# Mutating a minibinder against a Bacteroidales carrier domain-containing protein

The target is a carrier domain-containing protein from Bacteroidales.

Target sequence: METKVLDILKDVFELDVVDESCSQENCAAWDSMGQLNLVAELEDIFDVSLEPEEIGSMKSYEDIVRILKSKGVE

Starting binder sequence: SFKSAMEGLSEEEREELRREAKERLEEIEKNIDSYSDEELMSLLKDILDEAYDIELMAQALRIKRKYKRNN

Folding the sequences together gives this model.
């Protein structure tokens, strides 16, 4: 799961390098459209549906992993 | 939260922009088959740059999900 999340962040935000420190604060591409595209890709790849509260709290790699685990992703 | 044109506006102005954004998203959804992928994403971007909250994000996402199923 974690490696897939890093690959998605790298692809959606077109990053040269990505690691577990990735967040909205350090990634300029992570704007409102970036968030929309990220959520859509996470839902497609992991076959989950994210609720508004989960989307609103999704601000970092660590948040993504936490939220996906809560939805049963291994 | 993400930046939008609502920053610096009164609450009345923010409410009006949110309502207008919701109406624009509803119109896009009604005419969803009228757009190319690039047109849809450009319209969603324009709307979210103008007004943002989590409910507008959720509505935009629902439209994107529906578009993907149709195309």
């Amino acid at each position: 799961m974690e490696t897939k999340v890093l690959d998605i962040l790298k692809d959606v935000f077109e990053l040269d390098v990505v690691d577990e420190s990735c967040s909205q604060e350090n990634c300029a591409a992570w704007d409102s459209m970036g968030q929309l595209n990220l959520v859509a890709e996470l839902e497609d790849i992991f076959d989950v549906s994210l609720e508004p509260e989960e989307i609103g709290s999704m601000k970092s790699y660590e948040d993504i992993v936490r939220i996906l685990k809560s939805k049963g992703v291994e | 939260s993400f930046k939008s044109a609502m920053e610096g506006l009164s609450e009345e102005e923010r409410e009006e922009l949110r309502r207008e954004a919701k109406e624009r998203l509803e119109e896009i959804e009604k005419n969803i088959d009228s757009y190319s992928d690039e047109e849809l994403m450009s319209l969603l971007k324009d709307i979210l740059d103008e007004a943002y909250d989590i409910e507008l994000m959720a509505q935009a996402l629902r439209i994107k999900r529906k578009y993907k199923r149709n195309n």

All structures here are predicted, and every change in binding is a computational model's judgment of them rather than a measurement.

## Mutant 1: F2->L, I54->W, A60->Y, L61->V

Q: How does the starting binder respond to F2->L in its N-terminal loop, with I54->W, A60->Y and L61->V in helix 3?

A: It ranks far lower. Originally, F2 lies against target Q24, W30, D31, S32 and Q35, I54 against target P52, I55 and G56, and L61 against target L36, V39 and A40. The mutant cannot be placed reliably, so the cause is unclear.

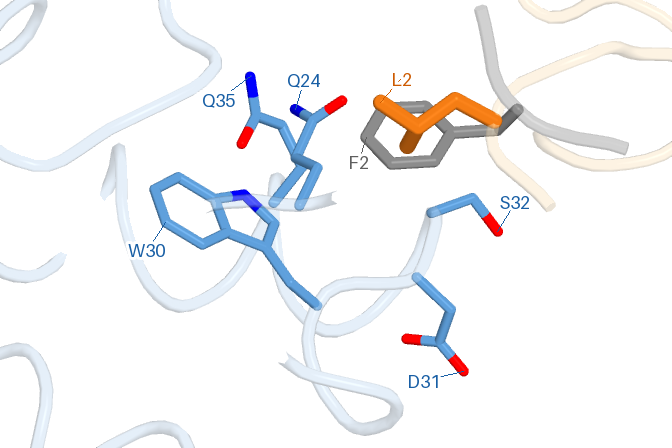
Binder F2->L, with the old side chain gray, the new one orange, and target Q24, W30, D31, S32 and Q35 blue. These views use one predicted model apiece and draw its polar contacts as dashes; the text goes by what most predictions agree on, which may be fewer bonds.

## Mutant 2: K45->F, D49->S, A58->K, K68->H

Q: What about K45->F and D49->S in helix 2, with A58->K and K68->H in helix 3?

A: A large loss is predicted, with no dependable binding geometry. Giving up K68's salt bridge to target D44 or K45's contact with target M33 may contribute, but neither mutation is isolated.

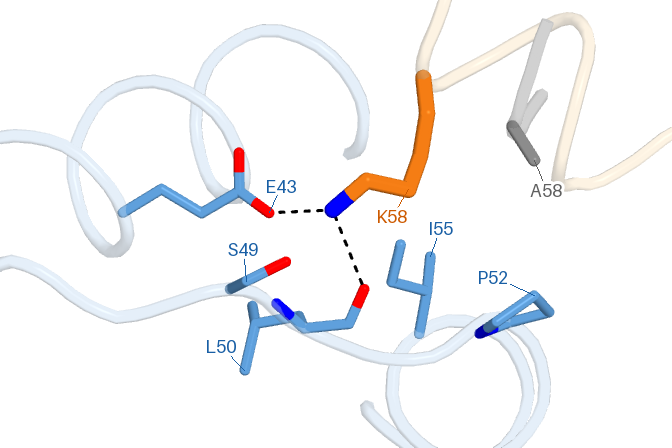
Binder A58->K with target E43, S49, L50, P52 and I55.

## Mutant 3: F2->P, M57->V, K64->S, Y67->W

Q: Where does F2->P rank when joined by M57->V, K64->S and Y67->W in helix 3?

A: Far lower. Smaller residues replace F2, M57 (against target S32, Q35 and L36) and K64 (against target L36 and A40). Lost packing is a plausible cause, although the mutant's placement is too uncertain to check.

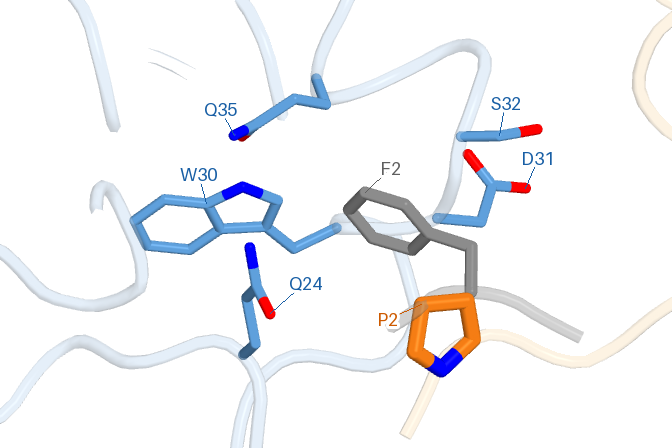
Binder F2->P, overlaid on the earlier pose, with target Q24, W30 and D31.

## Mutant 4: F2->N, I54->G, K64->R, R65->K

Q: What follows from F2->N plus I54->G, K64->R and R65->K in helix 3?

A: The set is predicted to be tolerated, with little change, so the starting binder remains the current lead. N2 lets go of the target and G54 only grazes it, while R64 still meets target L36 and K65 keeps the salt bridge to target E43. New contacts, including a hydrogen bond from binder D49 to target S32, may offset the losses.

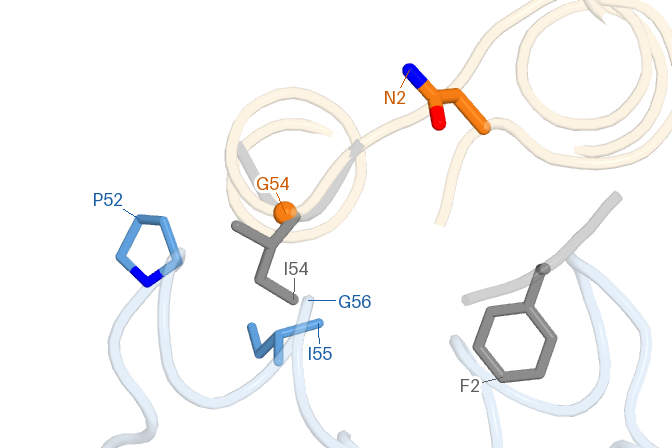
Binder F2->N and I54->G, with the old binder overlaid on the new pose, and target P52, I55 and G56.

## Mutant 5: K45->Y, L48->S, E55->R, M57->R

Q: How do K45->Y and L48->S in helix 2 fare alongside E55->R and M57->R in helix 3?

A: The calculation strongly disfavors them and finds no trustworthy arrangement. Binder L48 and M57 both rest against target S32 in the current lead, and M57 also reaches target L36. Polar or charged replacements may suit this packing poorly.

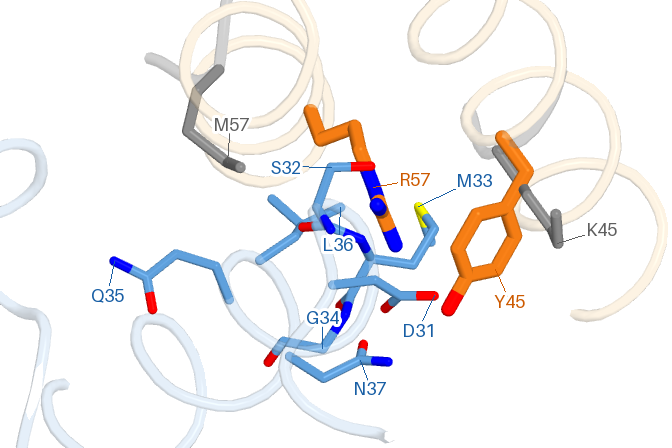
Binder M57->R and K45->Y, overlaid on the earlier pose, with target S32, M33, Q35 and L36.

## Mutant 6: F2->P

Q: What does F2->P do alone?

A: It is predicted to be very damaging. Proline keeps target Q24 and D31 but gives up target W30, S32 and Q35, and binder L44 leaves target M33. The broad aromatic ring seems important in this setting, and a new contact from binder A58 to target P52 does not compensate.

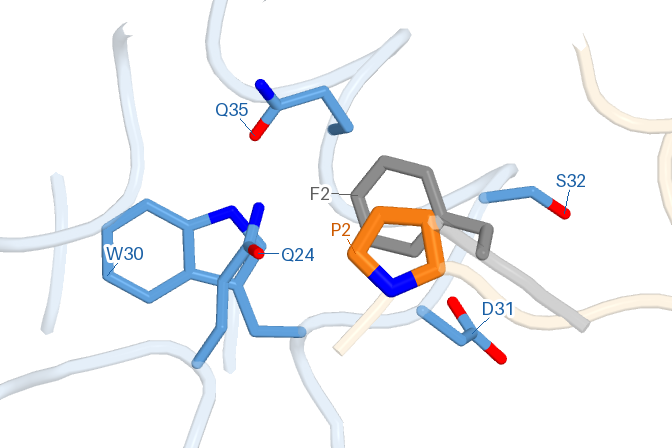
Binder F2->P with target Q24, W30, D31, S32 and Q35.

## Mutant 7: M57->V

Q: And M57->V alone, in helix 3?

A: This brings a large predicted loss, and the complex is left ill-defined. Short, branched valine probably cannot cover target S32, Q35 and L36 as flexible methionine does, and the starting binder may depend on that reach.

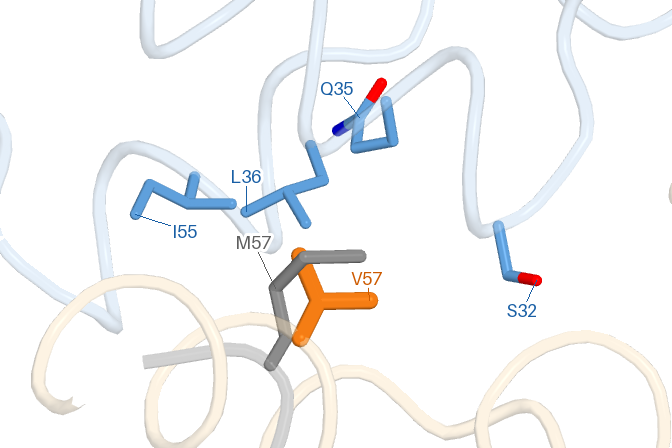
Binder M57->V with target S32, Q35, L36 and I55.

## Mutant 8: F2->P, L44->I, I54->P, A58->K

Q: What happens when F2->P comes with L44->I in helix 2 and I54->P and A58->K in helix 3?

A: The mutant ranks higher and becomes the current lead, carrying all four mutations forward. Where A58 only brushed target P52, K58 forms a salt bridge with target E43, hydrogen-bonds to the backbone of target L50, and lies along target P52 and I55. Lysine offers both a nonpolar stem and a charged tip for this mixed surface.

Binder P54 keeps isoleucine's partners near the start of helix 3, where proline is more easily accommodated. Binder P2 meets target Q24, W30, D31 and S32, I44 loosens against target M33 and L36, and M57 trades target S32 for target I55. K58 is a tempting explanation, but it is never tested alone and also appears in the disfavored mutant 2.

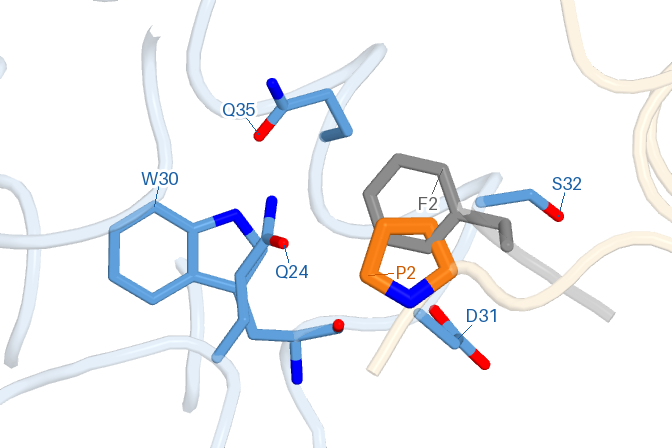
Binder F2->P beside target Q24, W30, D31, S32 and Q35.

## Mutant 9: S1->D, L48->V, E55->R, K64->T

Q: How does the current lead take S1->D at its N-terminus, L48->V in helix 2, and E55->R and K64->T in helix 3?

A: It ranks lower. D1 loses serine's contact with target Q24 and its backbone hydrogen bond with target W30. V48 shifts from target L36 to target S32 and M33, T64 has no lasting partner, and R55 stays on target P52. The detached terminus or thinner coverage of target L36 could be responsible.

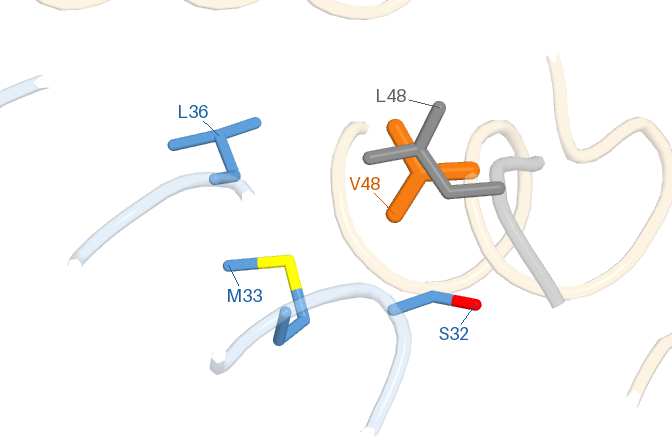
Binder L48->V with target S32, M33 and L36.

## Mutant 10: E38->K

Q: Does reversing a charge in helix 2 with E38->K matter?

A: The rank hardly moves, and the mutation is not kept. Neither side chain engages the target steadily, which probably explains the indifference.

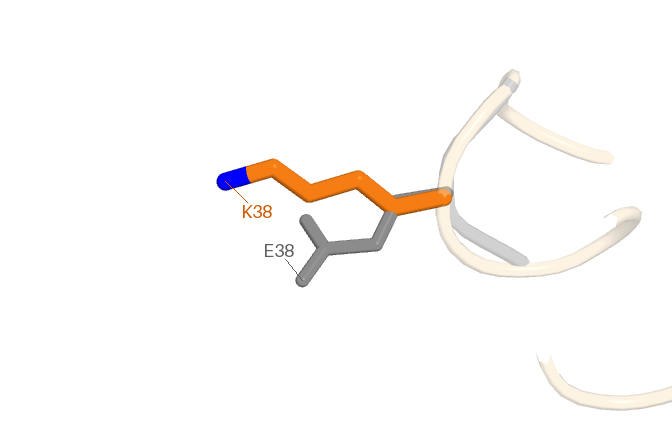
Binder E38->K, with no target residue close enough to draw.

## Mutant 11: M57->V

Q: What does M57->V do in the current lead?

A: It is predicted to be advantageous, and this mutant takes over as the current lead. V57 keeps target L36 and I55 while releasing target Q35, and binder L61 moves from target L36 to target V39.

The same mutation is very damaging in mutant 7, so its effect depends on the mutations inherited from mutant 8. Perhaps, with K58 holding helix 3 against the target, methionine's reach is unnecessary and compact valine fits the nonpolar patch better.

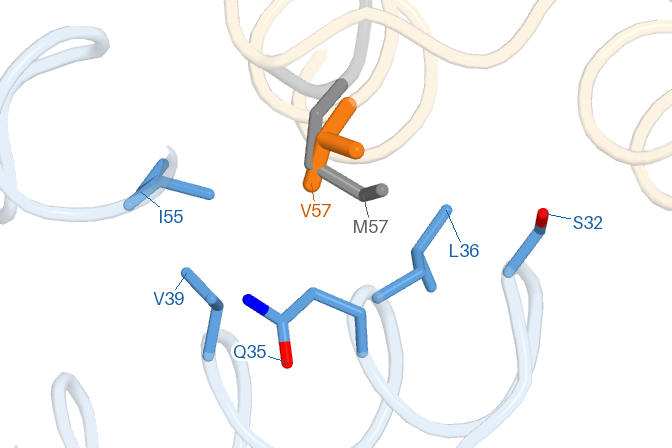
Binder M57->V with target S32, Q35, L36, V39 and I55.

## Mutant 12: I44->K, L48->V, L61->A, R65->K

Q: What comes of I44->K and L48->V in helix 2, with L61->A and R65->K in helix 3?

A: A large predicted loss. A61 no longer reaches target V39, and K65 forfeits arginine's salt bridges to target E43 and D44 and its hydrogen bond to the backbone of target A40. K44 brings a charge near nonpolar target L36. Added contacts from V48 to target S32 and M33 do not rescue the mutant. Since K65 retains a salt bridge in mutant 4, its disengagement here probably depends on context.

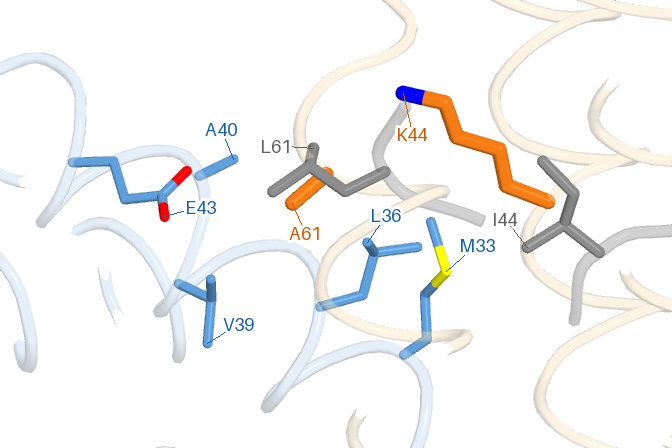
Binder L61->A and I44->K with target M33, L36, V39, A40 and E43.

## Mutant 13: S1->Y

Q: How is an aromatic N-terminus, S1->Y, judged?

A: The calculation disfavors it. Serine now only skims target Q24, W30 and D31, whereas tyrosine rests on target Q24 and makes a backbone hydrogen bond with it. These contacts do not explain the loss.

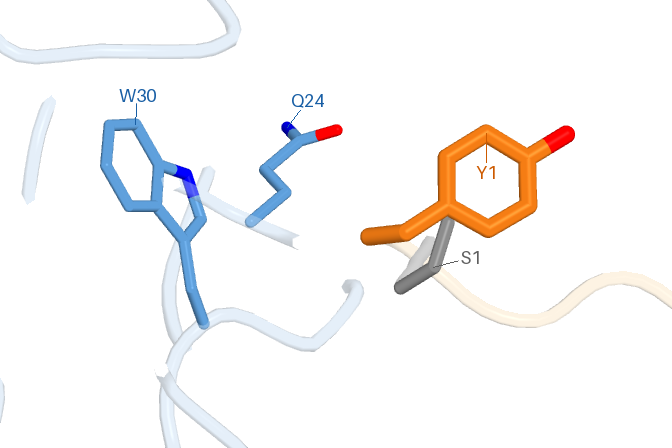
Binder S1->Y with target Q24 and W30.

## Mutant 14: I47->V

Q: What is the effect of shortening a helix 2 side chain with I47->V?

A: It ranks about level and is not adopted. Neither residue holds on to the target. Binder L61 picks up target L36 and R65 settles against target E43, without a predicted gain.

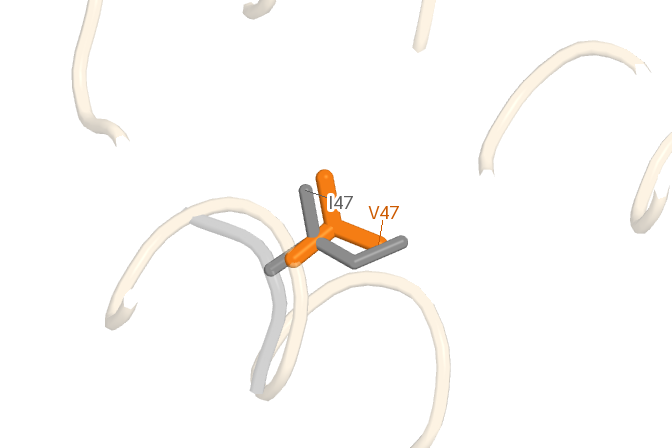
Binder I47->V, with no target residue within drawing range.

## Mutant 15: P2->M, K45->H, P54->L, V57->I

Q: Where do P2->M in the loop, K45->H in helix 2, and P54->L and V57->I in helix 3 leave the binder?

A: Far lower in rank, with no credible docked position. In the current lead, P54 sits against target P52, I55 and G56, and V57 against target L36 and I55. Larger residues might crowd this arrangement, though the starting binder accommodates larger ones at both sites, and the other mutations could matter as much.

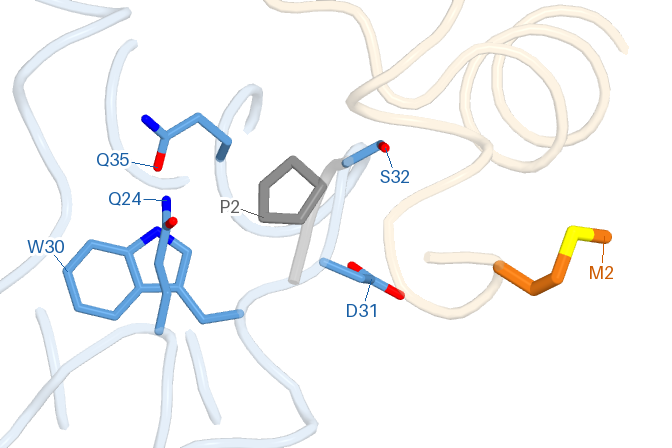
Binder P2->M, overlaid on the earlier pose, with target Q24, D31 and S32.

## Mutant 16: R19->K

Q: Does R19->K in helix 1 alter the ranking?

A: Not appreciably, and the current lead stands. The positive charge is preserved, and neither residue has a stable target partner.

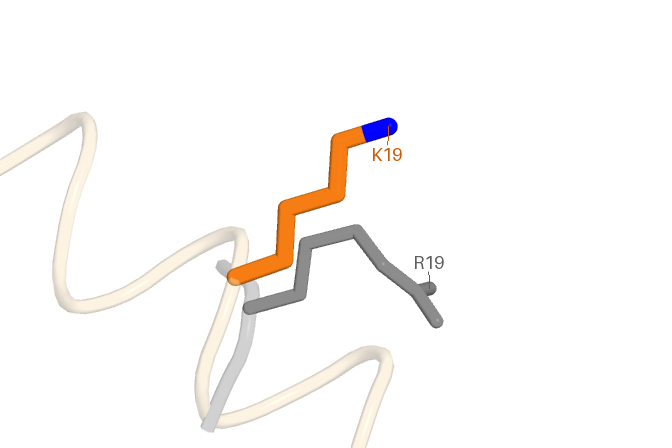
Binder R19->K, with no target residue near enough to show.

## Mutant 17: K22->R

Q: What about the opposite exchange in helix 1, K22->R?

A: It is predicted to be neutral and is left behind. Arginine can offer more hydrogen bonds, but like lysine it makes no sustained target contact here.

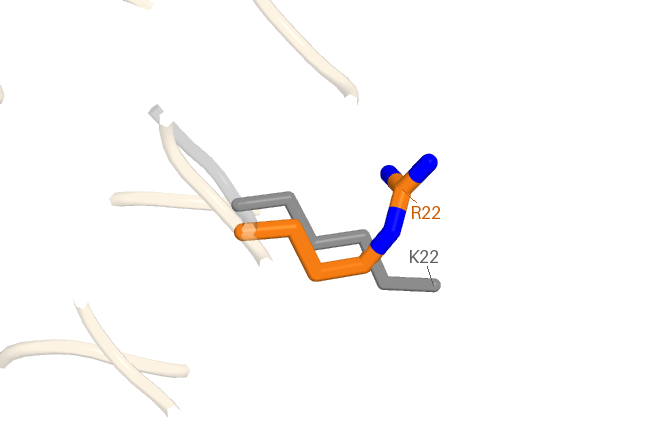
Binder K22->R, with no target residue close enough to draw.

## Mutant 18: S10->T

Q: How does the loop mutation S10->T fare?

A: It ranks about the same, so the current lead is unchanged. Threonine adds a methyl group at a site that stays outside the interface.

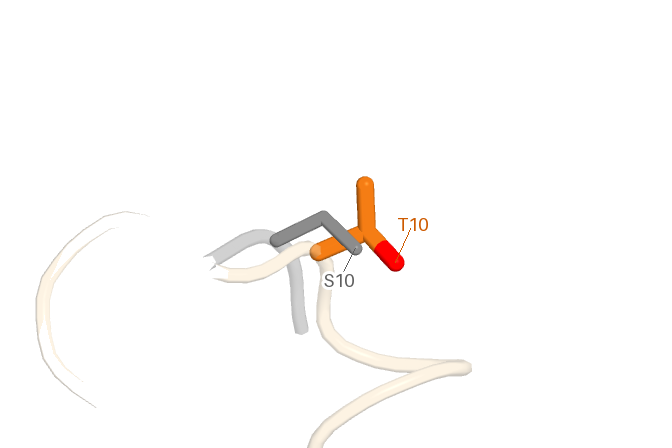
Binder S10->T, with no target residue within drawing range.

## Mutant 19: L48->K, Y52->F, P54->D, E55->D

Q: What results from L48->K in helix 2, Y52->F in the following loop, and P54->D and E55->D in helix 3?

A: The set is predicted to be severely damaging, and its binding mode is unresolved. Charges replace binder L48, beside target L36, and P54, beside target P52 and I55. Burying them against nonpolar surfaces is probably costly, though removing the hydroxyl of binder Y52, which meets target S32 and Q35, may also count.

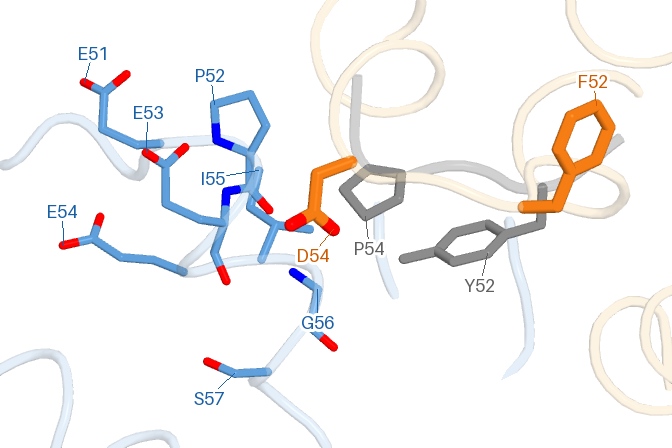
Binder P54->D and Y52->F, overlaid on the earlier pose, with target P52, I55 and G56.

## The final design

Mutant 11 is the best overall and ranks far higher than the start. It carries F2->P, L44->I, I54->P, M57->V and A58->K, and its interface is predicted with confidence.

Final sequence: SPKSAMEGLSEEEREELRREAKERLEEIEKNIDSYSDEELMSLIKDILDEAYDPELVKQALRIKRKYKRNN

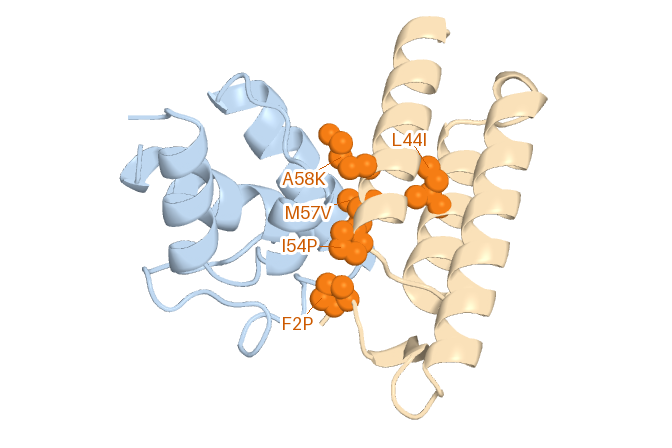
The whole final complex, with the target pale blue, the binder pale orange, and side chains that differ from the start as orange spheres.

## What this target wants from a binder

The predictions favor a nonpolar center built mainly on helix 3: compact P54 and V57 against target P52, I55, G56 and L36, and the longer L61 against target V39 and A40. From helix 2, L48 covers target L36, while I44 and K45 meet target M33. Loop residues P2 and Y52 cover the polar edge around target S32.

Alongside, the calculation favors long, positively charged side chains. Binder K58 reaches target E43 and the backbone of target L50, and R65 pairs with target E43 and D44.

The predictions argue against aspartate or tyrosine at binder position 1, charges at 44, 48, 54 and 57, and smaller residues at 61, although most of this evidence comes from combined mutations. Single mutations outside the interface make little difference. Above all, side chains need judging in context: P2 and V57 are each strongly disfavored alone in the starting binder, yet both belong to the highest-ranking design.